Mutations in a minibinder against a TfoX C-terminal domain-containing protein

The target was a TfoX C-terminal domain-containing protein, with this sequence: MSPTNPTTSDPVSTIRNLGPASDAGYARAGITSATQLRDLGPDAAYAMLMAAGTQPHFIGYYALVMGLQGRPWNDCKGDEKKALRVRFDAIKTRAARDETAAPAGIERFLDQIGVGTKR

The starting binder was: SEEEIKRRVKDGYFVDIFKLVLNEIGLDEDDPDDYKRVEKEAKRRVKNMSKDEFERLVEKLKQ

Computed backbone of the complex, before any changes:
Amino acid sequence: MSPTNPTTSDPVSTIRNLGPASDAGYARAGITSATQLRDLGPDAAYAMLMAAGTQPHFIGYYALVMGLQGRPWNDCKGDEKKALRVRFDAIKTRAARDETAAPAGIERFLDQIGVGTKR
Amino acid sequence: SEEEIKRRVKDGYFVDIFKLVLNEIGLDEDDPDDYKRVEKEAKRRVKNMSKDEFERLVEKLKQ
Repeated sequence: MSPTNPTTSDPVSTIRNLGPASDAGYARAGITSATQLRDLGPDAAYAMLMAAGTQPHFIGYYALVMGLQGRPWNDCKGDEKKALRVRFDAIKTRAARDETAAPAGIERFLDQIGVGTKR
Repeated sequence: SEEEIKRRVKDGYFVDIFKLVLNEIGLDEDDPDDYKRVEKEAKRRVKNMSKDEFERLVEKLKQ
């Protein structure tokens, strides 16, 4: 697999609710394109963001979830917001307990390319 | 499509500024009841932010 350099054409900030600070944050996590972020999904991507040292904020998580659906962050209300809070808390708890293990998405990705690499 | 692009950019800047305000407040968001209070205060600060302060933060984020 020969990945292209995605930083030039499809930054994560093209996703709704994600601004310029998100480009830098996700780049530290190894996520440099909106396509890559969409493929990972919000929970894996946010876990990678946290593992890379970004301080977690609930709005950062639910704005990401809404943005991947093409929705404004302010649509996140009521039962939907409560459900996202549960998911956000679970991501933080897993990261805190398993500080030595990479998020599942990264582990699966590395398994696809890391064993006997073709570089 | 031009107004939609402006809305999307504005949403991203607003979220970025909101996170800066949350960091300034310094409260731990882990407790959902505390998060409601913190979010309300952060929205109040951004809503009351002077036009000059908001524009400075937007310019800082573009760098």

Nothing was measured in the lab, and all structures and outcomes are computed predictions.

For the D16F mutant, binding to the target probably deteriorated. D16, on the binder's first helix, had rested against target G19 and A21 and hydrogen-bonded to the A21 backbone. A phenyl ring cannot make that bond, which may explain the loss, although the mutant could not be placed reliably on the target.

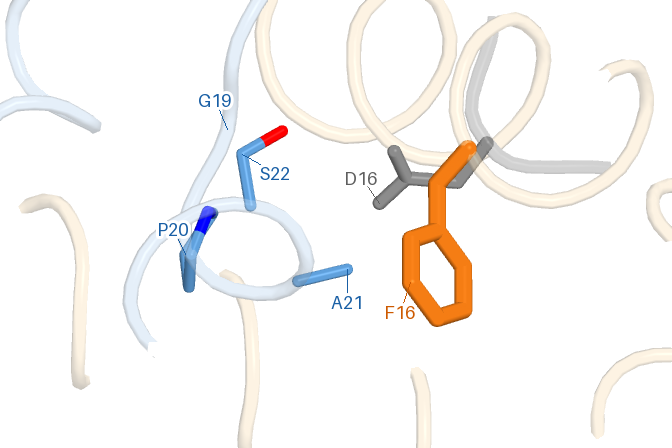
D16F near target G19, P20, A21 and S22, with the old side chain gray, the new one orange and target residues blue. The close-ups each come from a single predicted structure, whose polar contacts are dashed; the text counts only contacts that most of the models share.

I17Q was a large predicted gain for binding and became the parent sequence, the basis for subsequent comparisons. Neither side chain at this first-helix position made steady contact with the target, so the effect was presumably indirect. Elsewhere, binder E4 gained a salt bridge to target R16, binder N23 settled against target H57, and binder E29 hydrogen-bonded to the backbone of target I59, while binder Y13 left target P20.

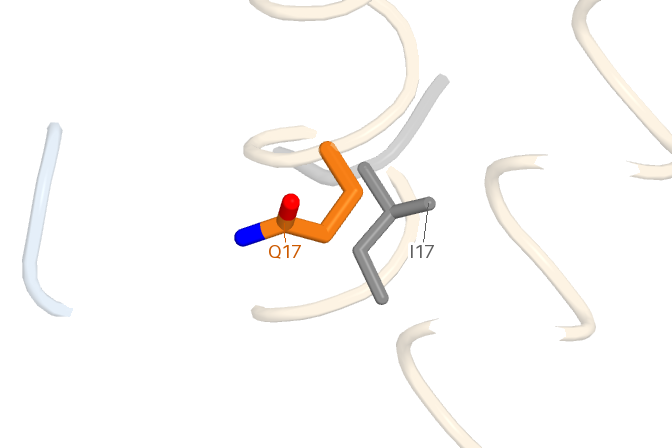
I17Q, with no target residue near enough to draw.

R7M had no expected effect on affinity and was not kept. Both arginine and methionine only grazed target R16 from the first helix. Binder D16 gained a hydrogen bond to target S22, while binder E4 lost its salt bridge.

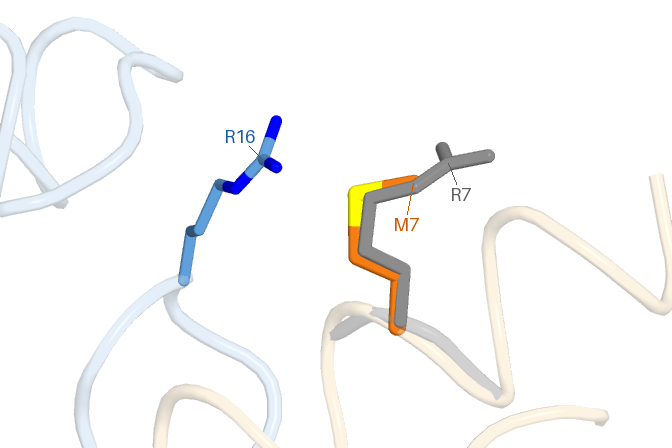
R7M beside target R16.

When Y35A was introduced into the parent sequence, predicted binding was essentially unchanged, and the tyrosine was retained. From the second helix it had only brushed target Y62 and W73, and alanine made no lasting contact. The ring apparently contributed little.

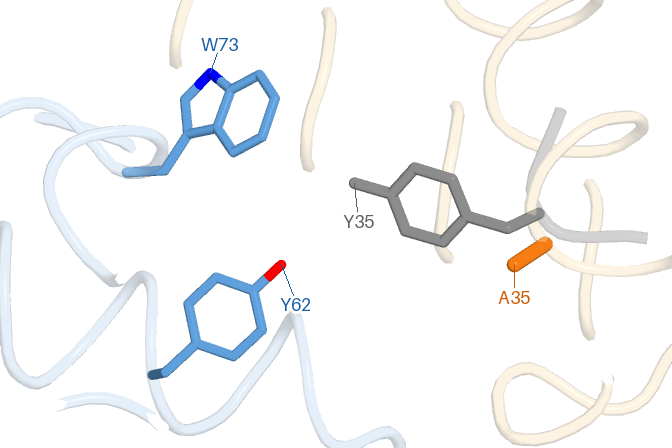
Y35A near target Y62 and W73.

Mutant D11R was modelled as a severely compromised binder. D11, on the first helix, had formed a salt bridge with target R16 and leaned on target W73. The mutant had no dependable placement, but putting a positive charge beside R16 plausibly turned attraction into repulsion.

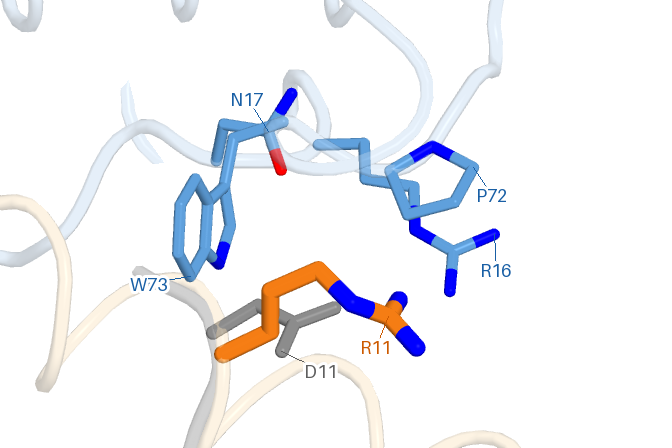
D11R laid onto the parent's pose, near target R16, N17, P72 and W73.

For the R7Q mutant, binding probably persisted unchanged, so the parent sequence stood. Glutamine gave up the arginine's marginal contact with target R16, and binder E4 again lost its salt bridge. As with R7M, neither interaction seemed to matter much.

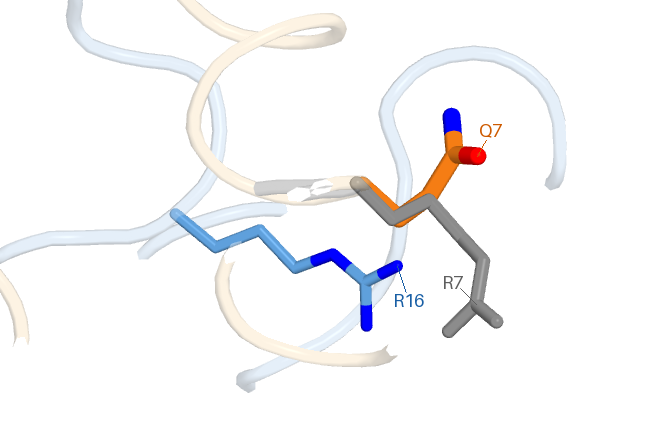
R7Q near target R16.

R8M+E29A was a large predicted loss for binding. In the parent, first-helix R8 had hydrogen-bonded to the backbone of target T14, while E29, in a binder loop, lay against target F58 and I59 and hydrogen-bonded to their backbone. Neither replacement side chain could supply those bonds, but the mutant's pose was uncertain and the two effects could not be separated.

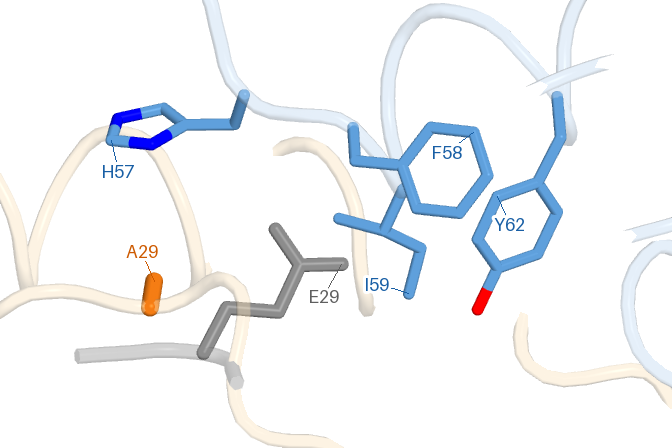
E29A laid onto the parent's pose, near target H57, F58, I59 and Y62.

K60F had no expected effect on affinity and was set aside. The lysine, on the third helix, had scarcely reached target D23. Phenylalanine lay against target P11 and T14, and binder D16 picked up a hydrogen bond to target S22, yet these extra contacts brought no evident benefit.

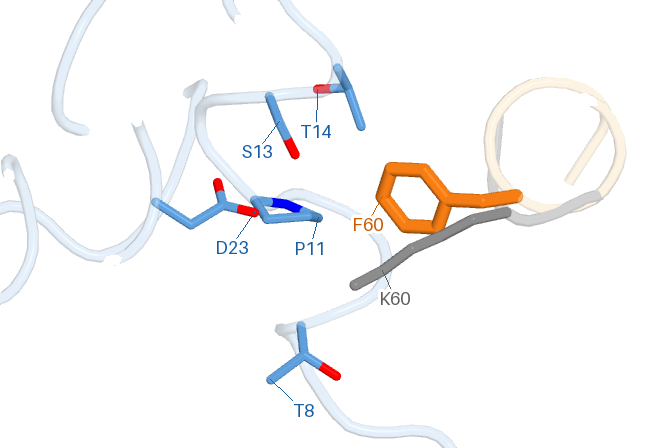
K60F near target P11, T14 and D23.

When D34E was introduced, predicted binding was weakened. Neither acid at this second-helix position held a steady target contact. Binder E29 lost its packing against target I59, so the longer side chain may have disturbed the nearby loop, but the contacts offered no firm explanation.

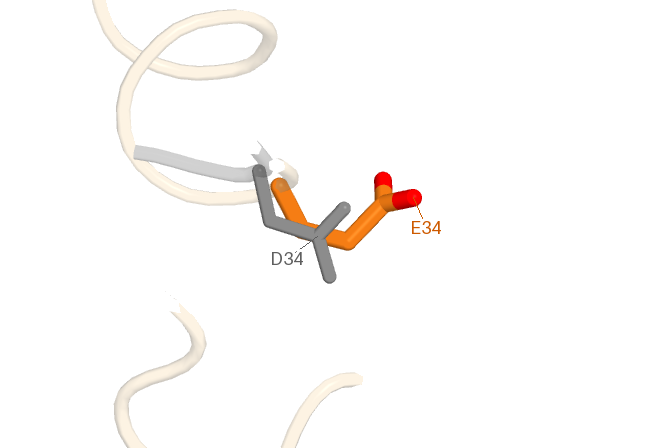
D34E, with no target residue close enough to show.

Mutant R8Q behaved as an improved binder in the prediction, and the mutation joined I17Q in the parent sequence. Glutamine preserved the hydrogen bond to the target T14 backbone and also nestled against target R16, although binder E4 lost its salt bridge. A neutral hydrogen-bond donor probably suited the neighborhood of R16 better than another positive charge.

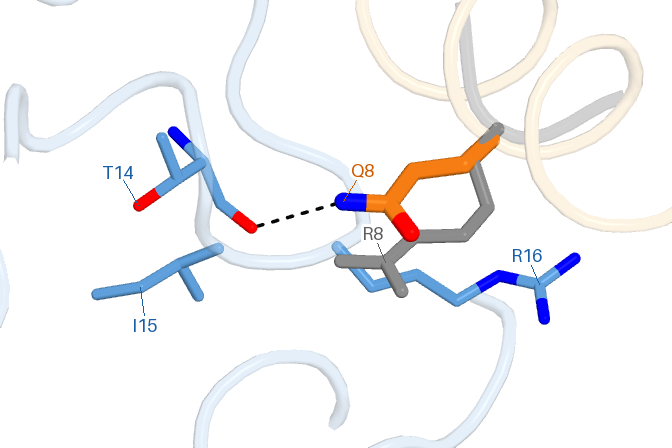
R8Q beside target T14, I15 and R16.

For the D11N+V15I mutant, binding probably deteriorated sharply. N11 stayed against target W73 but lost the salt bridge to target R16. Isoleucine, a turn along the first helix, kept the valine's contacts with target A63 and W73 and added I59. Among other shifts, binder E4 regained its salt bridge, while binder N23 and L61 lost their packing against target H57 and T14, respectively. Losing the charge at position 11 was a likely cause, consistent with D11R, but crowding by isoleucine could not be excluded.

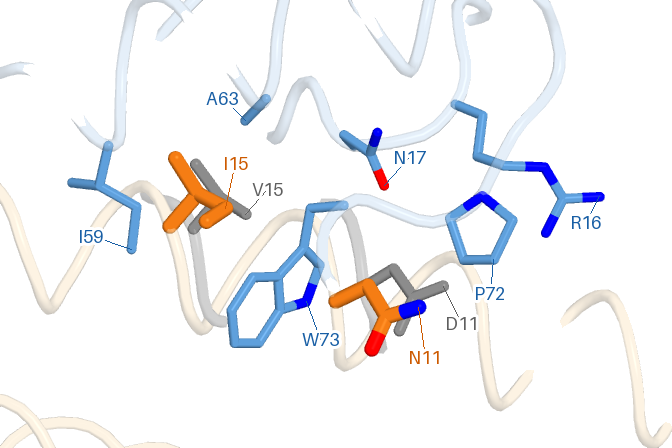
D11N+V15I near target R16, I59, A63 and W73.

K19R+I25G was a predicted gain for binding, and both first-helix mutations entered the parent sequence. K19 had lain against target H57. Arginine kept that contact, reached target G60 and hydrogen-bonded to target S22, as its broad guanidinium group is well suited to do. Position 25 had no steady target contact before or after. This made K19R the likelier contributor, though it was not tested alone.

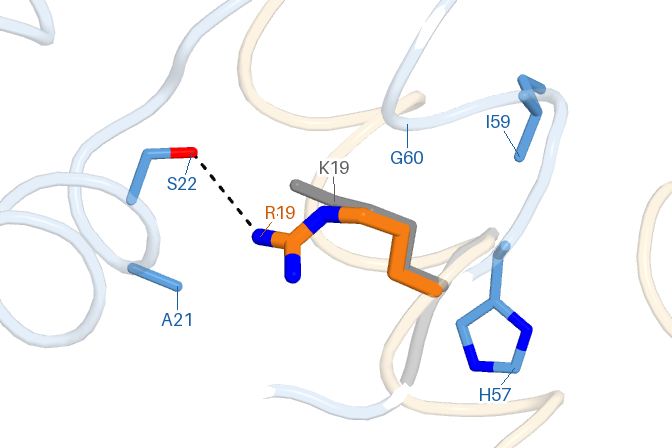
K19R near target S22, H57 and G60.

The expected effect of D11A+D16F on affinity was strongly detrimental. Alanine lost the aspartate's contacts with target R16 and W73 and only skimmed target N17. Binder D16 had by now been hydrogen-bonding to target S22 and the backbone of G19 and A21, whereas phenylalanine merely rested on A21. The backbone hydrogen bond between binder G12 and target G19 also went, as did the contacts of binder R19 with target S22 and G60. Both mutations may well have contributed.

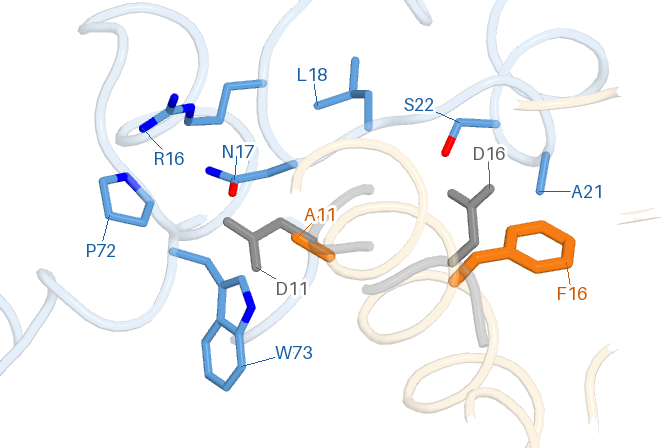
D11A+D16F near target R16, N17, A21, S22 and W73.

When D16S was introduced into the parent sequence, predicted binding was greatly weakened. Serine hardly reached target A21 and S22, and binder Q8 and G12 lost their hydrogen bonds to the target backbone. A small polar group was apparently no substitute for the reach and charge of the carboxylate.

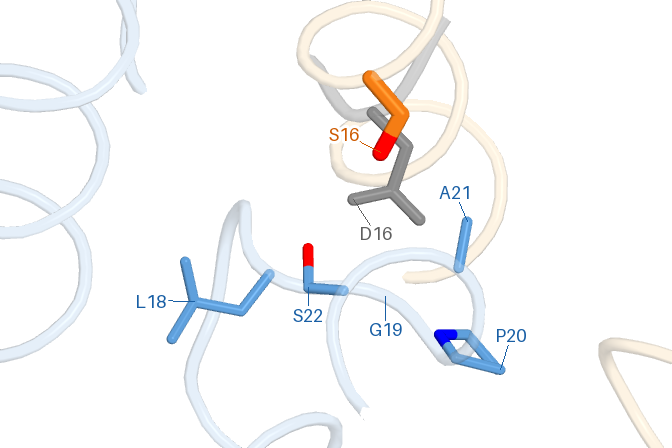
D16S near target G19, A21 and S22.

Mutant N23D was modelled as a binder equivalent to the parent sequence and was not carried forward. Aspartate at this first-helix position kept the hydrogen bond and packing with target H57, and lost a contact with target Q55 that seemed dispensable.

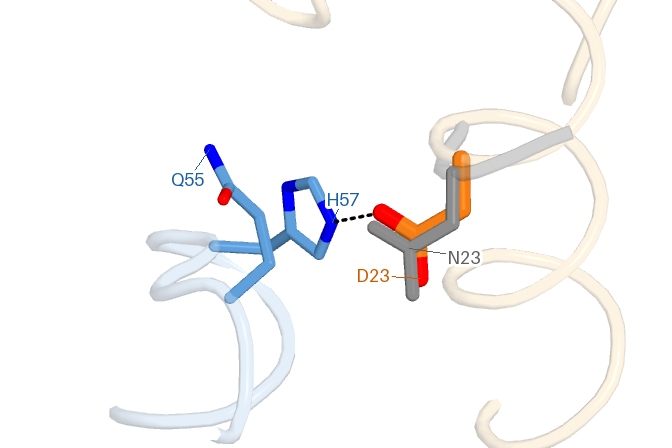
N23D beside target Q55 and H57.

For the D16Y mutant, binding probably deteriorated severely. Tyrosine lay on target A21 with none of the aspartate's hydrogen bonds, and binder G12 and R19 lost the same contacts as in D11A+D16F. New hydrogen bonds from binder Q8 to the backbone of target S13 and I15, and a contact between binder K60 and target P20, did not compensate. Since small and bulky replacements alike had fared poorly, the missing carboxylate was the likely common cause.

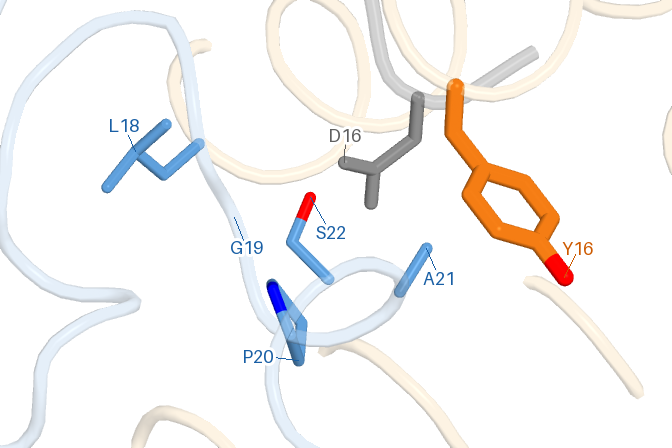
D16Y near target G19, P20, A21 and S22.

The best design carried R8Q+I17Q+K19R+I25G and was predicted to bind far better than the start, with a confidently modelled interface: SEEEIKRQVKDGYFVDQFRLVLNEGGLDEDDPDDYKRVEKEAKRRVKNMSKDEFERLVEKLKQ

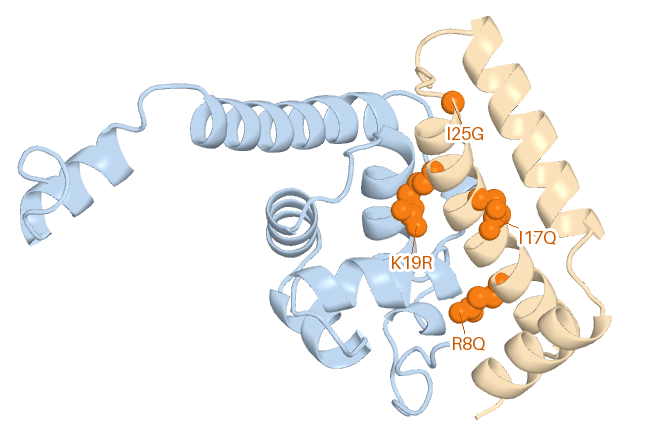
The final complex, with the target pale blue, the binder pale orange and side chains that differ from the start as orange spheres.

The predictions favored a binder whose first helix presented two aspartates: D11 to pair with target R16, and D16 to hydrogen-bond with target G19, A21 and S22 around the start of a target helix. They preferred neutral glutamine to arginine at binder position 8, glutamine to isoleucine at the non-contacting position 17, and R19 together with G25. Hydrophobic F14, V15, F18 and L22 on the binder covered target W73, A63, I59 and H57, and binder E29 held the backbone of target F58 and I59, though none of these binder residues was mutated alone. Binder position 23 accepted either asparagine or aspartate against target H57, and positions 7, 35 and 60 tolerated the changes tried. The predictions argued against replacing D16, removing or reversing the charge of D11, lengthening D34, or stripping the polar side chains from positions 8 and 29 together.